An arginine on a strand of the target, a PepSY domain-containing protein from Halomonadaceae, faces a cluster of acidic side chains on the first helix of an 89-residue minibinder. A lysine and an isoleucine lie close by, and the site continues across loops to a helix bearing an aspartate. All structures and effects on binding reported here come from computation, not from experiment.

Target sequence: MTHLKFVPLLLAATAMAGAASAQASDRCNVPEDQWQPQQALEQQLTDQGWTIKNIKVDSGCYEAYAIDADGKRREVYFDPKTLEPVFED

Starting binder: QLPRREGETEEERERREDQIAFVNSAVINAARLIREYRSGRDRRGARRRILARIAIIMRQIRNYRRQGADPELIRQLRIALRRLLRALA

Here is the predicted structure of the unmutated complex.
Amino acid sequence: MTHLKFVPLLLAATAMAGAASAQASDRCNVPEDQWQPQQALEQQLTDQGWTIKNIKVDSGCYEAYAIDADGKRREVYFDPKTLEPVFED
Amino acid sequence: QLPRREGETEEERERREDQIAFVNSAVINAARLIREYRSGRDRRGARRRILARIAIIMRQIRNYRRQGADPELIRQLRIALRRLLRALA
């Protein structure tokens, strides 16, 4: 039998405040006037041999769904100012 | 999304879809890189990117053979590869 991750009351209370989930995961914190255009990320990834399936904005970052140069599906978050990867998966 | 073929698993369908996307991108990007190289504006940079692209395509041809990919996809990658090689000659 699994514990089902029944973490103490503290987590349950945090989960009940779940309406805050809209802002719970800020992975990037760059003011929008400092963002590079999405096309810059697209060009960078294409030059690296990636095939982009989709790019969207999530958690204040660009999130790229792509196939890398080895043919592997990737889901990577990029800083919208530096275009450096900050988190994968 | 590509419809699943008879007897094809969902993972096999996703792999085939990704292979098609990569091949279509490879054809388009080969043409772009060749135009950049022929333009003469950044010949060393374009040459470097063509060489990197050749390595990527050669690796993917090997992967596709191991995966039993559609022979037409492999044929299209070989055409793109030849165009890139000829551009450097």

Each candidate is compared with the template, the best design up to that point, which is initially the starting binder.

The first candidate, D18W/R32Q, alters two charged residues on the binder's first helix. Asp18 forms salt bridges with target Lys53 and Arg73 and lies against Ile67, while Arg32 pairs with target Asp47. The candidate is predicted to bind far worse, and no reliable complex emerges. Lost charge pairing is a likely cause, though the two mutations cannot be separated here.

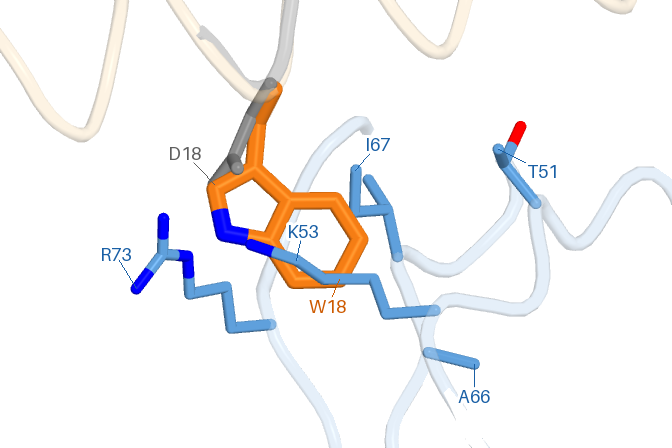
D18W overlaid on the template's pose near target Lys53, Ile67 and Arg73, with the old side chain gray, the new one orange and target residues blue. Only one of the repeated predictions is pictured each time, with dashes for its possible hydrogen bonds; the text counts only contacts that most of the models share.

R32Y changes only the arginine that pairs with target Asp47. This is computed to be strongly unfavorable, leaving the binder's placement uncertain. Tyrosine can donate a hydrogen bond but offers the aspartate no positive charge.

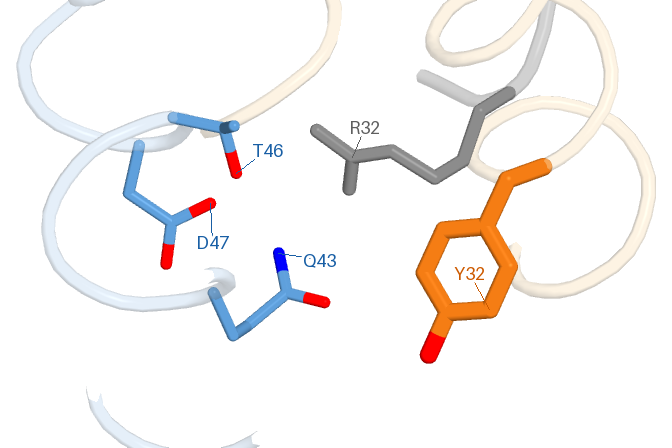
R32Y beside target Gln43, Thr46 and Asp47.

D18Y puts an aromatic ring in place of the carboxylate bridging target Lys53 and Arg73. Predicted binding is much worse, with no dependable pose. Since Arg32 is intact, replacing Asp18 is enough to do the damage, probably by leaving those basic residues without their shared partner.

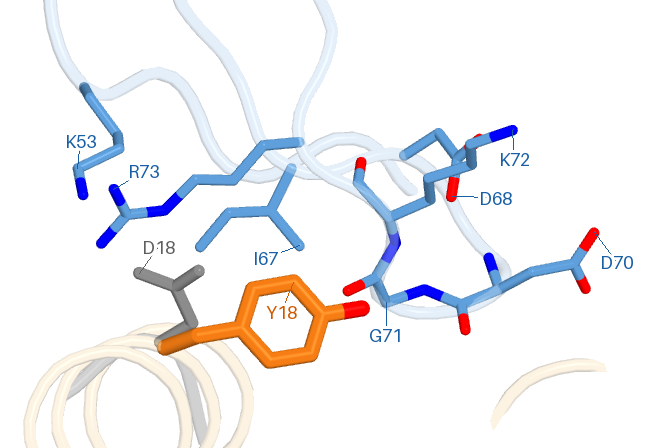
D18Y overlaid on the template's pose, with target Lys53, Ile67 and Arg73.

On the binder's second helix, I56A shortens a side chain that rests on target Ala69. The candidate is predicted to bind worse and cannot be positioned with confidence. A methyl group presumably covers too little of this loop.

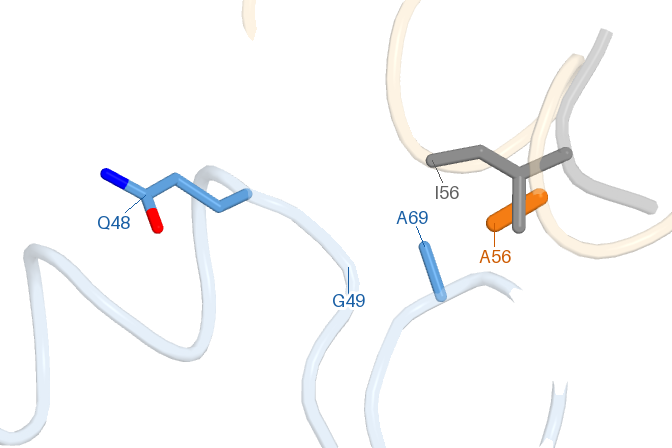
I56A near target Gln48, Gly49 and Ala69.

D18G/R49I removes the side chain paired with target Lys53 and Arg73 and replaces binder Arg49, which grazes target Asp47. Together the mutations are computed to be highly unfavorable, and the pose is unresolved. Glycine loses the charge and tends to destabilize helices, but the isoleucine may also contribute.

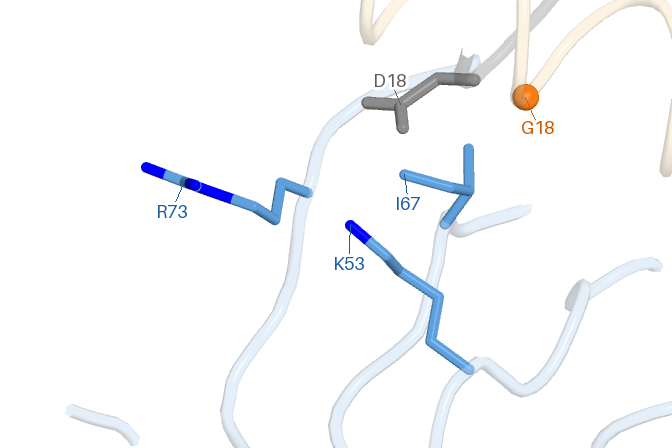
D18G with target Lys53, Ile67 and Arg73.

With D18H, an imidazole takes the aspartate's place against target Lys53, Ile67 and Arg73. The prediction is for far worse binding, without a credible complex. Histidine is polar but mostly neutral, which suggests that polarity cannot substitute for negative charge here.

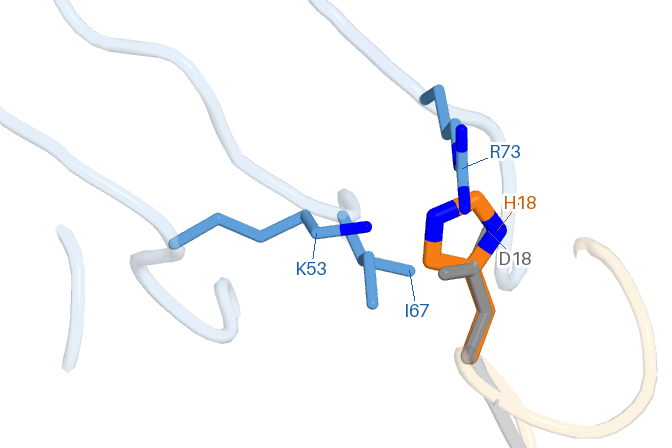
D18H overlaid on the template's pose beside target Lys53, Ile67 and Arg73.

R32E/R49D reverses the charge of the binder arginines near target Asp47, one salt-bridged to it and the other in marginal contact. This candidate is predicted to bind much worse and has no trustworthy pose. The new carboxylates would be expected to repel the aspartate, although their separate effects are unknown.

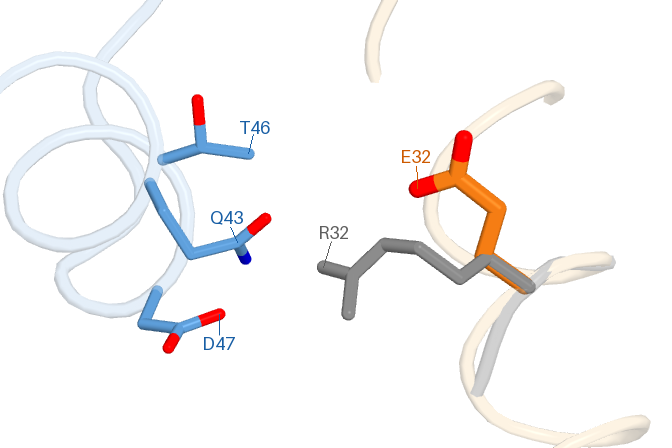
R32E overlaid on the template's pose near target Gln43, Thr46 and Asp47.

E14Y replaces a first-helix glutamate that lies against target Arg73. The mutation is computed to be unfavorable. Tyr14 still packs against the arginine, so the contacts do not explain the decline; a bulky ring may simply fit this spot less well.

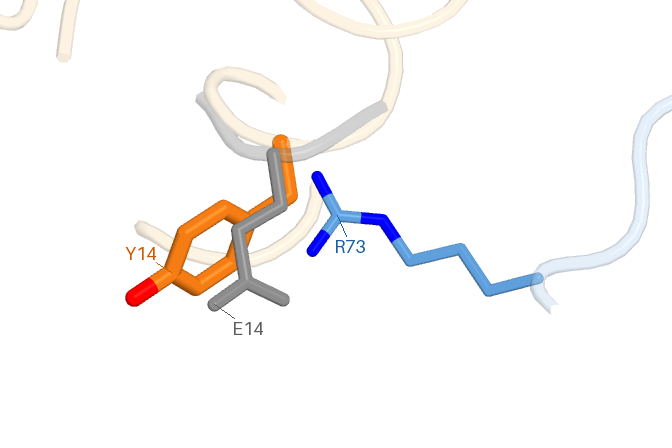
E14Y next to target Arg73.

A21R lengthens a small first-helix residue that brushes target Thr51 and Ile67. Binding is predicted to be far worse, and the model settles on no reliable arrangement. The likely difficulty is a positive charge brought close to target Lys53 and Arg73.

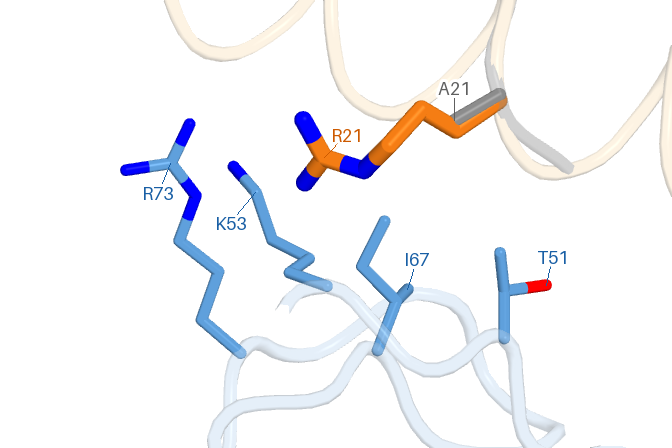
A21R overlaid on the template's pose, with target Thr51, Lys53, Ile67 and Arg73.

N63A/Q67R alters the binder's second helix, where Asn63 makes slight contact with target Asp70 and Gln67 has no persistent partner. The candidate is predicted to bind better and becomes the template. Neither new residue holds a steady contact in this model, leaving the gain unexplained. Alanine's preference for helices and added positive charge near Asp70 are both possibilities.

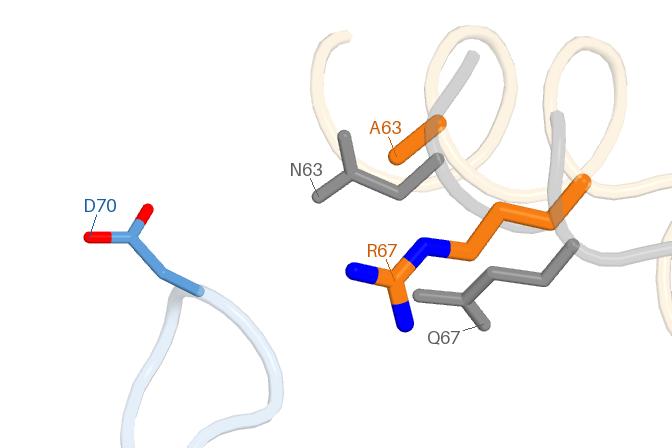
N63A/Q67R near target Asp70.

N29L/A80I replaces binder Asn29, which rests on target Thr46, and Ala80, a third-helix residue with no stable target contact. The pair is computed to be very unfavorable, and no convincing pose results. Leucine may suit the threonine's polar surroundings poorly, or isoleucine may disturb the binder's own packing.

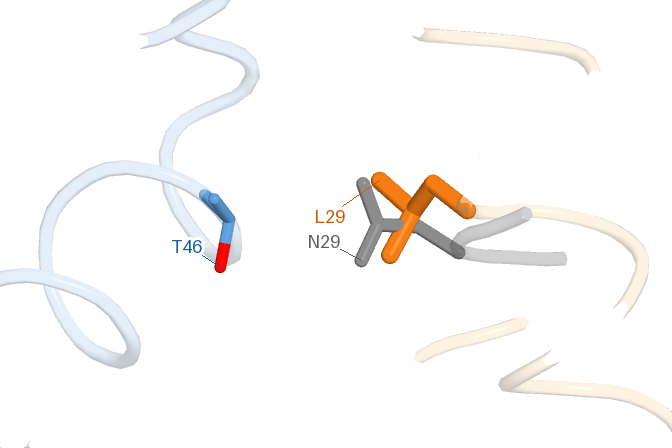
N29L beside target Thr46.

E14Q/F22I changes binder Glu14, which in this template packs and forms a salt bridge with target Arg73, and Phe22, which only skims target Gly49 and Thr51. The result is computed to be favorable, and both mutations enter the template. Ile22 now packs against target Ile67, while Gln14 retains only slight contact with Arg73 and binder Gln60 loses its hydrogen bond to the backbone of target Ala69. A closer hydrophobic fit may outweigh these losses, though neither mutation is tested alone.

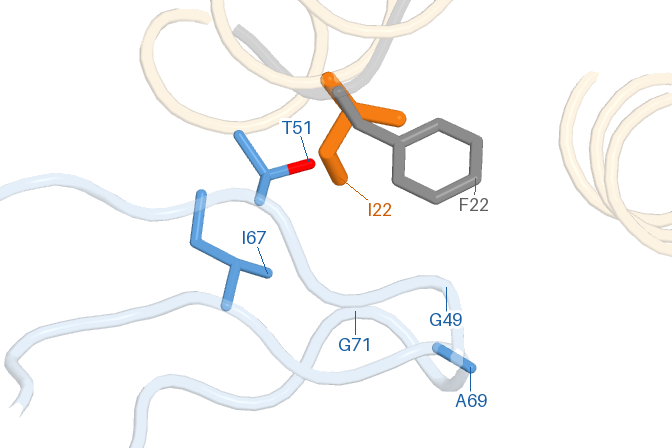
F22I among target Gly49, Thr51, Ile67, Ala69 and Gly71.

N29D/R49K modifies binder Asn29, now at the fringe of target Thr46, and Arg49, now packed and salt-bridged against target Asp47. This combination is predicted to bind worse. Both new residues keep their predecessors' contacts, so no lost interaction accounts for it. Asp29 does add negative charge near the target's acidic helix, and lysine has fewer hydrogen-bond donors than arginine.

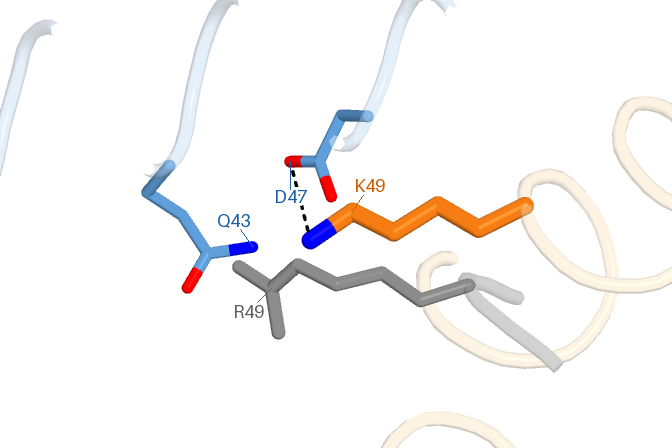
R49K with target Gln43 and Asp47.

D18F tests a nonpolar ring at the aspartate that still engages target Lys53, Ile67 and Arg73. It is computed to be strongly unfavorable, with no well-defined complex. Any packing against Ile67 apparently cannot repay the loss of the salt bridges.

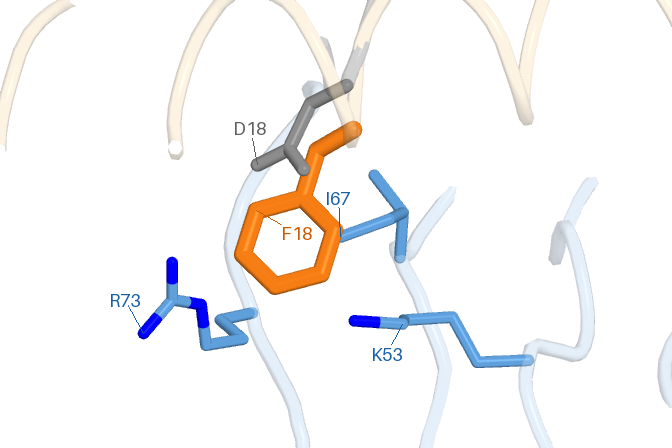
D18F near target Lys53, Ile67 and Arg73.

V27A trims a first-helix residue that has no lasting contact with the target. Predicted binding is better, and the mutation is carried forward. Ala27 also stays clear of the target, but binder Glu17 gains packing and a salt bridge with target Lys53, Ile22 gains contact with target Thr51, and binder Arg49 lets go of target Asp47. The effect appears indirect, perhaps a shift in how the helices sit.

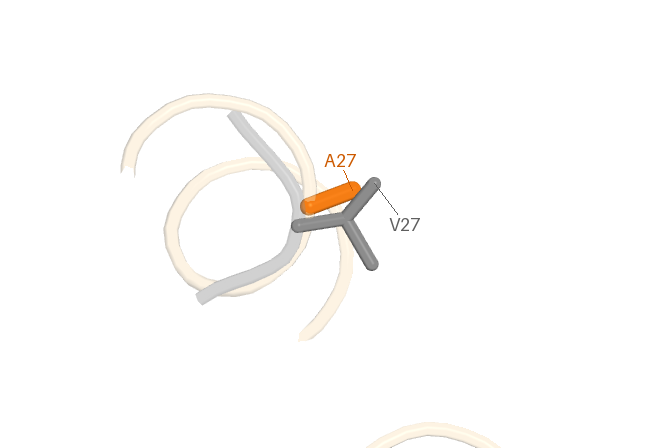
V27A, with no target residue close enough to be drawn.

E11A/R67K replaces binder Glu11, which has no regular target partner, and binder Arg67, which by now lies against target Gly71. The pair is computed to be essentially neutral, so the template stays. Ala11 makes no steady contact, and Lys67 donates a hydrogen bond to the Gly71 backbone. Either long, basic side chain seems able to serve this loop.

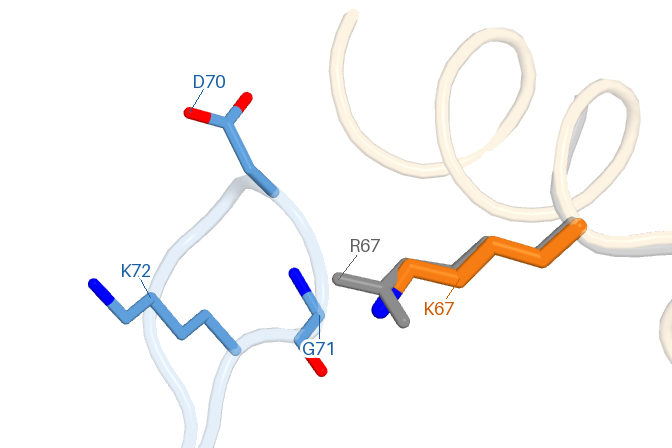
R67K beside target Asp70, Gly71 and Lys72.

A21L/Y64F enlarges binder Ala21, in light contact with target Thr51 and Lys53, and removes the hydroxyl of binder Tyr64, which packs against target Gly71. The candidate is predicted to bind better and becomes the template. Leu21 packs against Thr51 and Lys53, whereas Phe64 has no steady target contact. Binder Glu17 loses its hold on target Lys53, and Gln60 its packing on target Ala69. Leucine plausibly fills space over the strand without the charge that arginine brought, but Y64F may share in the gain.

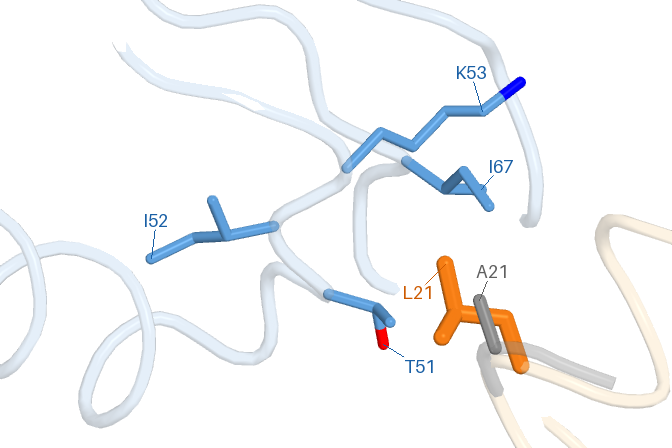
A21L with target Thr51, Ile52, Lys53 and Ile67.

This template is the best design overall. It carries E14Q/A21L/F22I/V27A/N63A/Y64F/Q67R, has a confidently modelled interface and is predicted to bind far better than the starting binder.

Final binder: QLPRREGETEEERQRREDQILIVNSAAINAARLIREYRSGRDRRGARRRILARIAIIMRQIRAFRRRGADPELIRQLRIALRRLLRALA

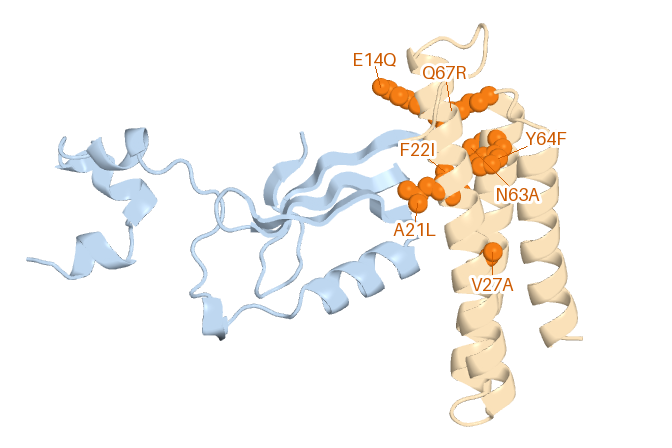
The final complex, with the target pale blue, the binder pale orange and side chains that differ from the start as orange spheres.

The predictions favor an aspartate at binder position 18, paired with target Lys53 and Arg73 and lying against Ile67. Next to it they favor aliphatic side chains, with Leu21 on target Thr51 and Lys53 and Ile22 on target Thr51 and Ile67, although each arrived with another mutation.

On the second helix, the favored design combines basic and nonpolar residues. Binder Arg53 donates a hydrogen bond to the backbone of target Thr46, Ile56 covers target Gly49, and Arg59 packs on target Ala69 and pairs with Asp70; neither arginine was varied. Binder Ala63 rests on Asp70, and Arg67 reaches the backbone of Asp70 and Gly71, a position where lysine appears comparable. Away from the interface, alanine is preferred to valine at position 27.

The predictions argue against aromatic or uncharged residues at binder position 18, arginine at 21, tyrosine at 14 and shortening Ile56 to alanine. They also disfavor acidic residues near target Asp47 and replacement of binder Arg32, though that arginine was varied only in the starting design and its salt bridge is not among the final contacts.